# Mutations in a minibinder against a Streptomyces RusA family endodeoxyribonuclease

Target, a RusA family crossover junction endodeoxyribonuclease from Streptomyces (possibly a single domain): MGRGAIDANRPVLHWYCLAMATLPWECVVHGVPASLQSKGSTRARWKAAVSAAATSQWPAGEVPLAVPVQVTITYFFEGSALDVDNMLKPIQDALIGIVLEDDKHVTDVRGAKRDLANAFIVKGMSRVMADGFISNGPFVHIKIDLAPDHKELP

Starting minibinder, 86 residues: MVRVILTVIKAPGGRYLVIINKPSEKGELFVVKIAPKKLADEVIDLHEKALEEYGYIEDGDIIADMSEELADKLVEKALEILREPN

In silico complex, binder last:
């Protein structure tokens, strides 16, 4: 699931015994994110794209997350990009009812934008993130993990 | 000895996705860039020269085992090549 190549002789995973809503969960959405301040139709089309990508990546039959989580959103852009904070809410809203039961469970949000003209250093390259790069255009990478320990301040 | 892996994948638009994987004690480190052909070729040439004695190709990847010091130096040189914005 989040690991490398699957060994055909691997024991059956006990999916129900994990916080297996496959955390960490990742998703790529191709295109340019809409701003919170975009026209309603532009925002709606973008949210639909996010929701479709998330639905496709979310395991069938899995219920939305109702535990504290952190969400990391990275926009890989070409040319110019919107302000980071303006892209965050439309993306998170599009995950409600699919990946997230309610946005109240999101305790930490990290937003970043990165210019695709540059080289990147990545710790632990996933297939999902690699697929974003291969598309040869702007994309948004979304990662959801369990929230940090509530006693530890950032 | 650590294993350095170079993967170069043709991307749409005549560009190349360059990925260098270097394992470390703290996990795997990847250098990633969508690069023009010229830079991708420079990185390939760099790795081929470093790997001539003990390197091999598997599934299009250039793979070699080398000392951790040499691997760090190779990655630094590759970053110098790739640091140039497209």
């Amino acid at each position: 699931m989040g690991r490398g190549a699957i060994d055909a002789n691997r024991p059956v995973l006990h999916w129900y015994c994990l916080a297996m809503a496959t955390l960490p969960w990742e998703c790529v959405v191709h295109g340019v994110p809409a701003s919170l301040q975009s026209k309603g139709s532009t925002r709606a089309r973008w949210k639909a794209a996010v929701s479709a990508a998330a639905t496709s990546q979310w395991p069938a039959g899995e219920v939305p997350l109702a535990v504290p989580v952190q969400v990391t959103i990275t926009y890989f852009f070409e040319g110019s990009a919107l302000d980071v904070d303006n892209m965050l809410k439309p993306i998170q809203d599009a995950l409600i009812g699919i990946v997230l039961e309610d946005d109240k469970h999101v305790t930490d949000v990290r937003g970043a934008k990165r210019d695709l003209a540059n080289a990147f250093i990545v710790k632990g390259m996933s297939r999902v993130m690699a697929d974003g790069f291969i598309s040869n255009g702007p994309f948004v990478h979304i990662k959801i993990d369990l929230a940090p320990d509530h006693k530890e301040l950032p | 000895m650590v294993r350095v892996i170079l993967t170069v994948i043709k991307a749409p638009g005549g560009r190349y996705l360059v990925i260098i994987n270097k394992p470390s004690e703290k996990g795997e480190l990847f250098v990633v860039k969508i690069a023009p052909k010229k830079l991708a070729d420079e990185v390939i040439d760099l790795h081929e020269k470093a790997l001539e004695e003990y390197g091999y190709i598997e599934d299009g990847d250039i793979i070699a085992d080398m000392s951790e010091e040499l691997a760090d130096k190779l990655v630094e040189k590759a970053l110098e090549i790739l640091r140039e914005p497209n």

The site comprised a target strand (F120 to K123), its flanking loops, a hydrophobic helical patch (F133 and I134), and the loop residues E78 and N136. Binder strand 3 ran alongside the target strand, with backbone hydrogen bonds from E28, F30 and V32 to target G124, V122 and F120, respectively. Binder I9, L17, V32 and I34 covered the helical patch, while binder R15 reached target E78 and N136. All structures described here, and all gains, losses and neutral effects, were computational estimates rather than measurements.

(1) The F30Y/N86V mutant was predicted to perform far worse against the target than the starting design. On strand 3, Y30 preserved the backbone bond to target V122 and the packing against V122, G124 and M125. At the C terminus, V86 lost the backbone bond to target A117, and binder I34 and L79 also lost their packing. These losses may explain the decline, although a cost from the tyrosine hydroxyl could not be excluded.

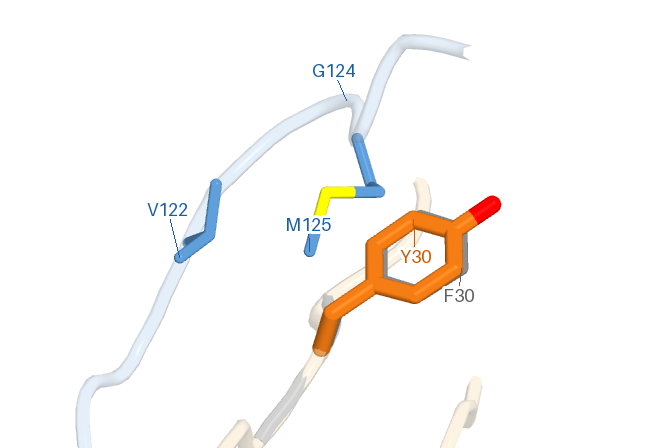
F30Y beside target V122, G124 and M125, with the old side chain in gray, the new one in orange and target residues in blue. Only one of the repeated predictions is pictured each time, with dashes for its possible hydrogen bonds; the text goes by what most predictions agree on, which may be fewer bonds.

(2) The V31L/L79K/E84I/N86V mutant's predicted affinity fell sharply from that of the starting design. Binder V31 and E84 had only grazed the target, whereas L79, on helix 2, had rested against target I121 and N86 had bonded to target A117. The mutant could not be placed reliably, so its contacts were unknown. Putting a charged lysine beside a hydrophobic residue was one plausible cost.

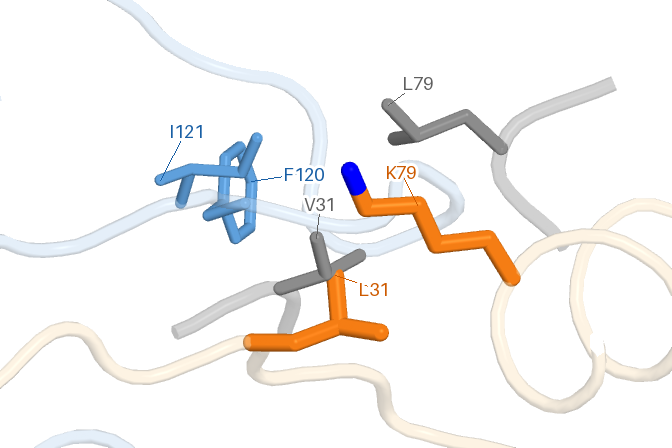
V31L and L79K with target F120 and I121.

(3) Mutations L29Y and V32M were made in strand 3, and the computed outcome was a decline in binding. Y29 gained packing against target I121 and K123, and M32 added target V122. However, the binder lost the R15 salt bridge, the L79 packing and the N86 backbone bond, suggesting that extra bulk on the strand came at the expense of contacts elsewhere.

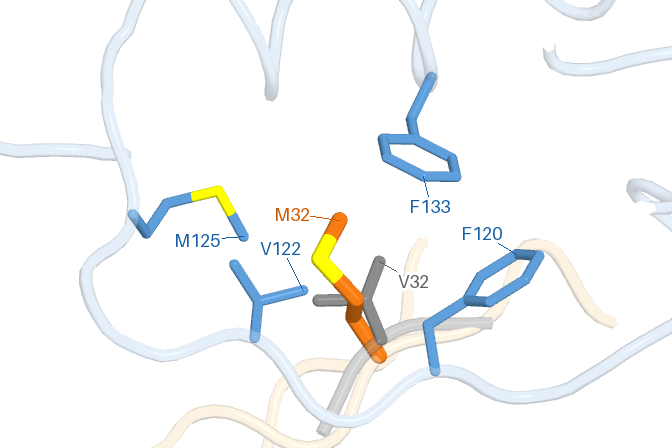
V32M with target F120, V122, M125 and F133.

(4) After L17A, G27E, F30Y and N86Q, the binder showed a large loss in predicted affinity relative to the starting design. On strand 2, L17 had covered target F133 and I134, but the short alanine scarcely reached I134. E27 gained contact with target K123, while Y30 lost its packing against target V122 and Q86 left target A117. The binder also shifted, and no single cause could be separated.

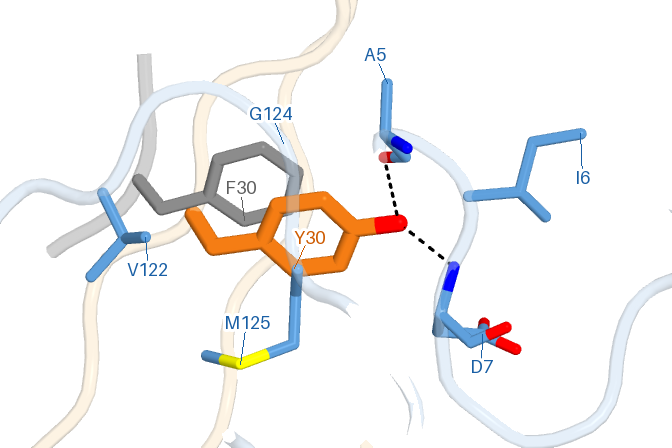
F30Y with nearby target residues, including V122, G124 and M125.

(5) Together, R15G and K33F pushed modelled binding steeply downward. Glycine removed the strand 2 side chain that had formed a salt bridge with target E78 and a hydrogen bond with N136. Phenylalanine replaced a strand 3 lysine that had bonded to the backbone of target A117. No dependable model of the complex emerged, so a role for these polar contacts remained an inference.

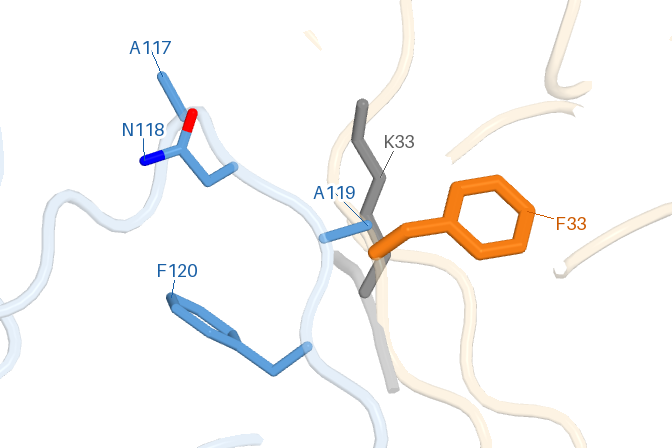
K33F with target A117, N118, A119 and F120.

(6) Against the target, the R15T/P85W mutant was predicted to perform much worse than the starting design. Threonine, short and uncharged, could not replace the arginine's salt bridge to target E78. Tryptophan added bulk in the binder's tail, where proline had only brushed target A117 and N118. Either could have contributed, and the mutant's position on the target was uncertain.

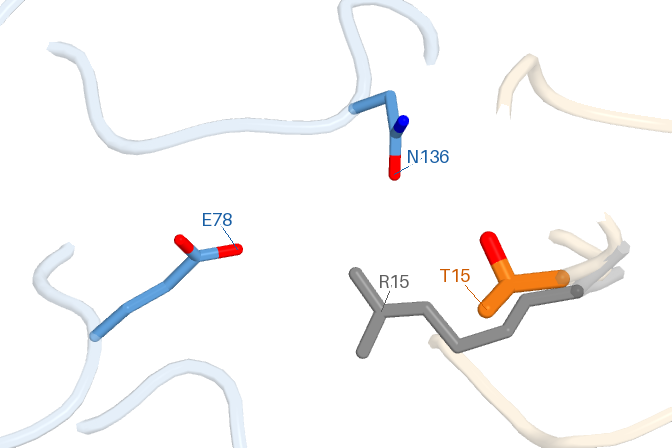
R15T with target E78 and N136.

(7) The A11L/L29E mutant's predicted affinity increased greatly over that of the starting design. On strand 1, A11 had hardly reached target I134 and N136, whereas leucine packed against both. Position 29 remained marginal as glutamate. The binder shifted, and its I19 met target M125. Fuller hydrophobic coverage was a likely explanation, although neither mutation was tested alone. Both were carried forward in the best design so far.

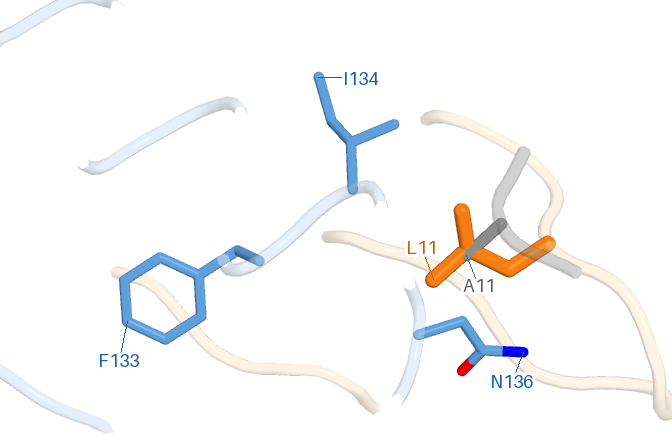
A11L with target F133, I134 and N136.

(8) Mutations E28K, K33I, L79F and N86M were added to that design, and the result was a large decline in computed binding. K28 kept the backbone bond to target G124, and F79 extended its packing to target A119. However, I33 and M86 each lost a hydrogen bond to target A117, and in the shifted complex binder I19 and V32 left target M125. The added helix contacts apparently did not compensate.

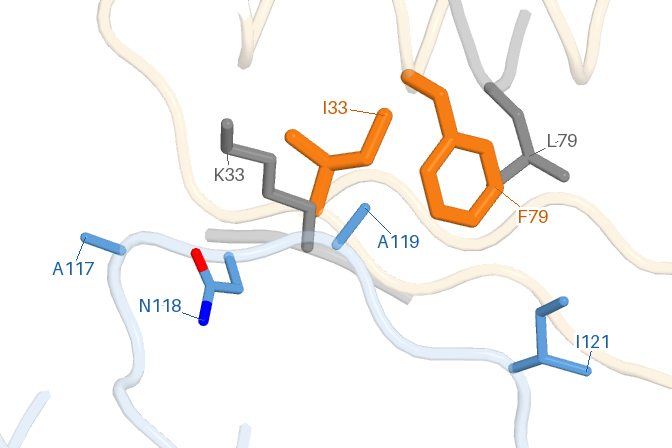
K33I and L79F with target A117, N118, A119 and I121.

(9) After R15K, E28Q, F30I and L79A, predicted affinity was far below that of the best design so far. Q28 and I30 maintained the strand pairing. K15 retained the salt bridge to target E78 but lost the hydrogen bond to N136, and A79 no longer reached target I121. These losses, along with a shift of the binder, may have mattered even with the pairing intact.

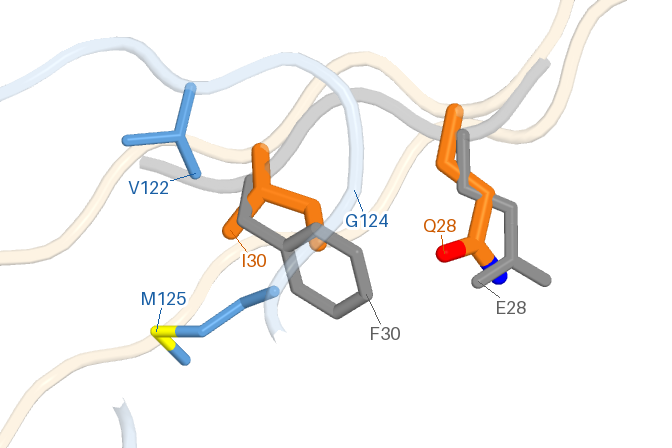
F30I and E28Q with target V122, G124 and M125.

(10) Together, P23K, G27E, L70K and K73E pushed predicted binding upward. None of these positions had been in stable contact with the target, and afterwards only E27, in a loop, lightly touched target K123. Binder E29 gained packing against target I121, as did V32 against target F120. The mutated residues' own contacts did not explain the gain, which may have been indirect. All four mutations were carried forward in the best design so far.

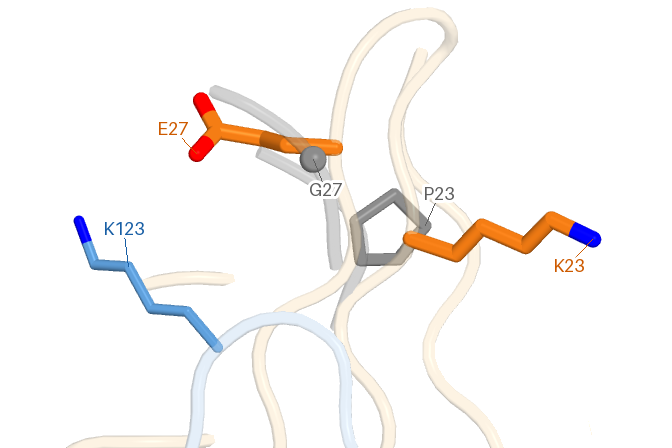
G27E and P23K with target K123.

(11) The P12G/M66L mutant was predicted to perform on par with the best design so far and was not retained. In the loop after strand 1, glycine gave up proline's packing and backbone hydrogen bond to target N136, while binder R15 gained packing there, perhaps in compensation. Position 66, on strand 5, made no lasting target contact with either side chain.

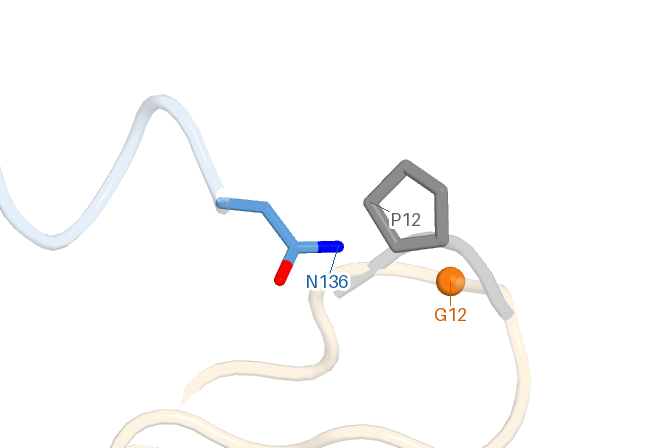
P12G with target N136.

(12) The P12G/R15K/E29R/I34R mutant's computed affinity was maintained. On strand 3, I34 had packed against target F133. Arginine instead formed a salt bridge with target E78, lay against L116, and hydrogen-bonded to S135 and the backbone of G132, F133, S135 and G137. Binder K15 kept its bonds to target E78 and N136, R29 stayed against target I121, and G12 largely withdrew from target N136. The new polar network may only have offset the lost packing, and the mutant was not retained.

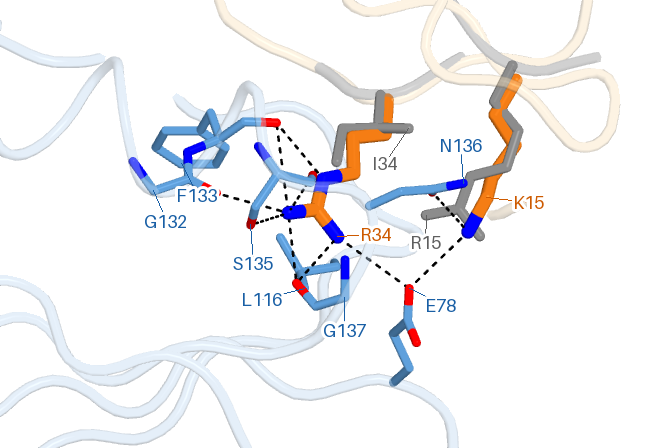
I34R and R15K with target E78, L116, G132, F133, S135, N136 and G137.

(13) Mutations L11I, R15P, E29F and V32M were introduced, and the modelled outcome was a steep decline in binding. I11 lost contact with target I134, and P15 lost the bonds to target E78 and N136. Proline, lacking an amide hydrogen, may also have disturbed strand 2. F29 stayed against target I121 and M32 added target V122, but binder E28 lost its backbone bond to target G124, shortening the strand pairing.

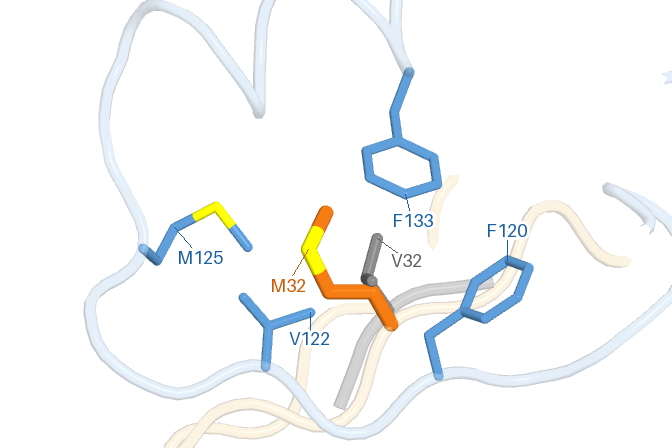
V32M with target F120, V122, M125 and F133.

(14) After E28D and I34M, the binder showed parity in predicted affinity with the best design so far, which stayed unchanged. D28 kept the bond to target G124, consistent with an interaction made through the backbone. Flexible, nonpolar M34 remained on target F133 and also reached L116 and N136, although the wider contact brought no evident benefit.

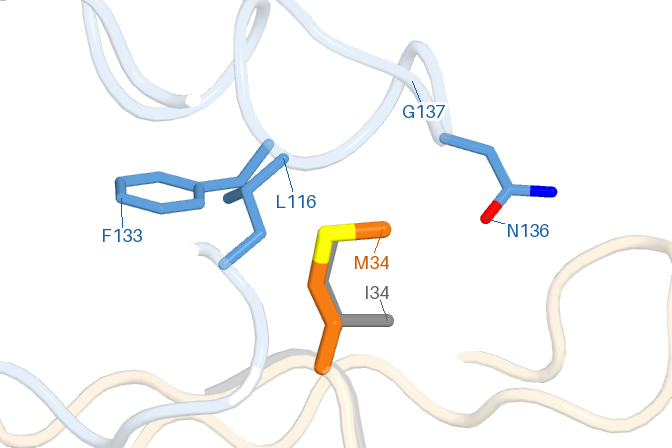
I34M with target L116, F133, N136 and G137.

(15) In combination, L17A and F30Y pushed computed binding downward. A17 left target F133 and only skimmed I134, and binder I19 lost its packing against target M125. Y30 made the same contacts as phenylalanine. Poorer coverage of the hydrophobic patch was the more visible explanation, but a contribution from the tyrosine remained possible.

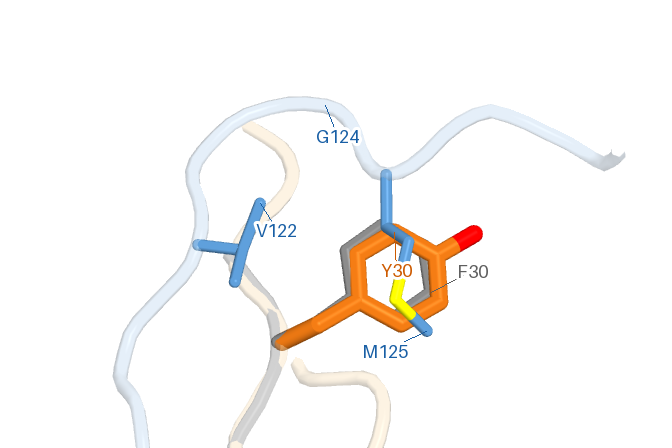
F30Y with target V122, G124 and M125.

(16) Against the target, the R15K/E28R mutant was predicted to perform worse than the best design so far. K15 lost both the salt bridge to target E78 and the hydrogen bond to N136. R28 preserved the backbone bond to target G124, and binder E29 gained a salt bridge with target K123. Taken with mutants 9 and 12, this suggested that lysine reproduced the contacts of R15 only in some sequence contexts.

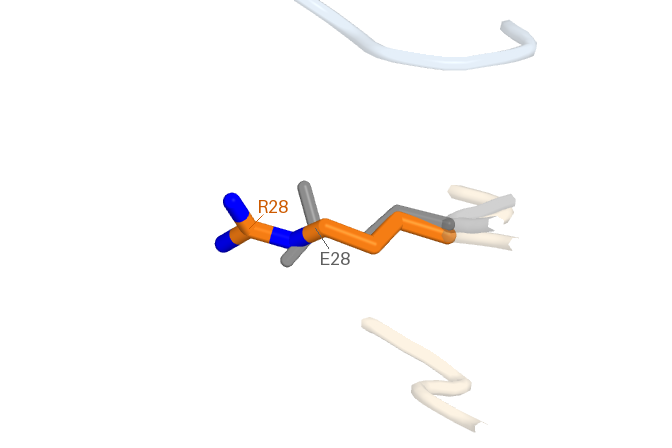
E28R on the binder, with no target residue near enough to be drawn.

(17) The P12E/R15K/F30Y/N86D mutant's predicted affinity decreased greatly. E12 kept its backbone bond to target N136 but not proline's packing, and K15 held target E78 but not N136. Y30 remained paired with target V122, whereas D86 left target A117 and binder L79 left target I121. Weakened contacts with both of these target loops probably contributed.

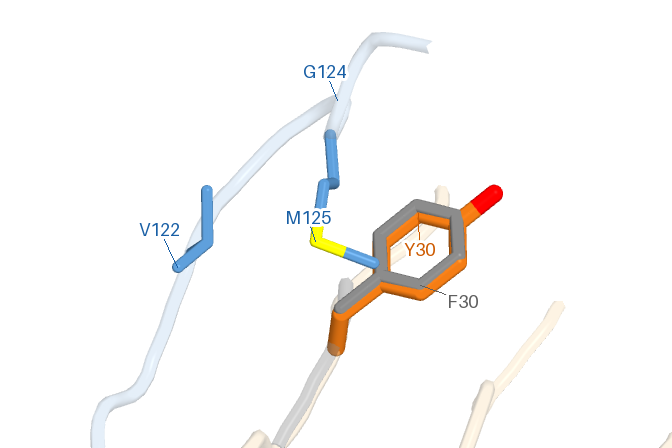
F30Y with target V122, G124 and M125.

(18) Mutations L17E, I19M, E29L and L79E were made, and the outcome was a large decline in modelled binding. E17 made only glancing contact with target A130, F133 and I134, and E79 remained against target I121. M19 still met target M125 and L29 added target K123, but binder N86 detached from target A117. Replacing leucines with carboxylates beside hydrophobic surfaces was a likely penalty.

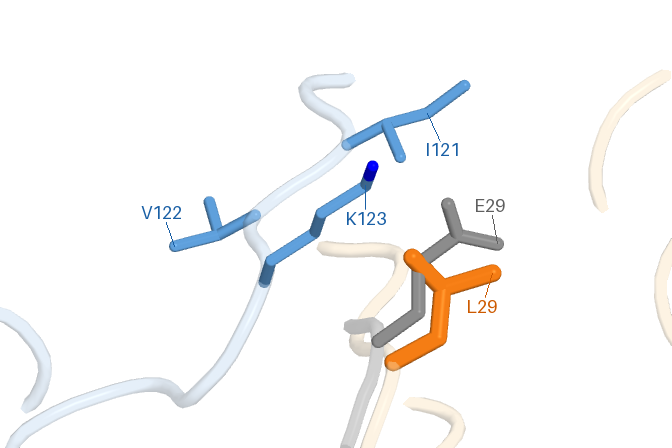
E29L with target I121, V122 and K123.

(19) After P12Y, L17G, E28S and N86F, the binder showed a loss in predicted affinity relative to the best design so far. Y12 and S28 kept their backbone bonds, while F86 lay against target A117 without one. G17 had no side chain to cover target F133 and I134, and binder I19 lost target M125. The resemblance to mutant 15 supported a packing role for L17.

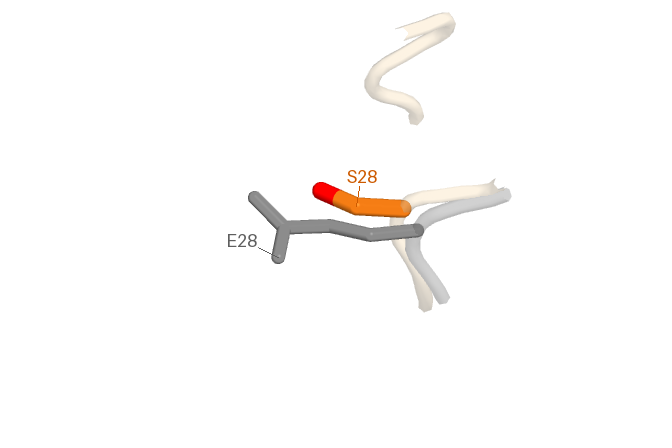
E28S on the binder, with no target residue near enough to be drawn.

The best design overall was mutant 10, which combined A11L and L29E with P23K, G27E, L70K and K73E. It was predicted to bind far better than the starting design, and its interface was modelled with confidence.

Final sequence: MVRVILTVIKLPGGRYLVIINKKSEKEEEFVVKIAPKKLADEVIDLHEKALEEYGYIEDGDIIADMSEEKADELVEKALEILREPN

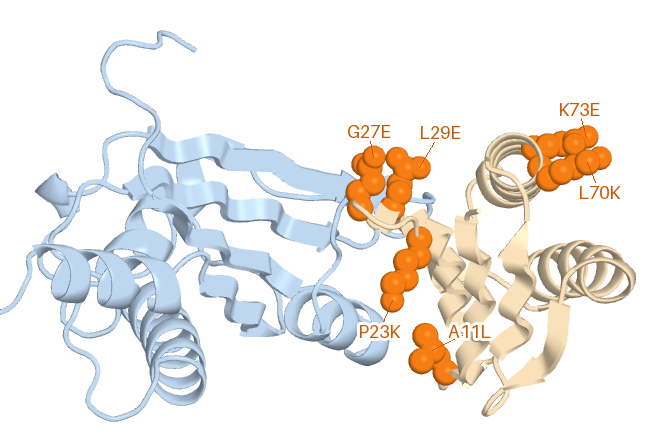
The final complex, with the target in pale blue, the binder in pale orange and side chains that differ from the start as orange spheres.

The predictions favored a binder that paired with the target strand through positions 28, 30 and 32 and covered the neighboring surface with hydrophobic side chains. Leucines at 11 and 17 served the target's helical patch, I19, F30 and V32 gathered around target M125, and L79 met target I121. The favored polar residues were R15, for target E78 and N136, and K33 and N86, for the backbone of target A117. There was more latitude at position 12, which accepted glycine, and at position 34, which accepted methionine or arginine. Position 28 kept its backbone bond with every replacement tried.

The predictions disfavored mutants with small or charged residues at 17 or 79, uncharged residues at 15, methionine at 32, or replacements of F30, K33 or N86. Because mutations were always made in groups, each preference was an inference. Overall, the predictions favored filling out the hydrophobic coverage near target I134 while preserving the strand pairing and the polar contacts around it.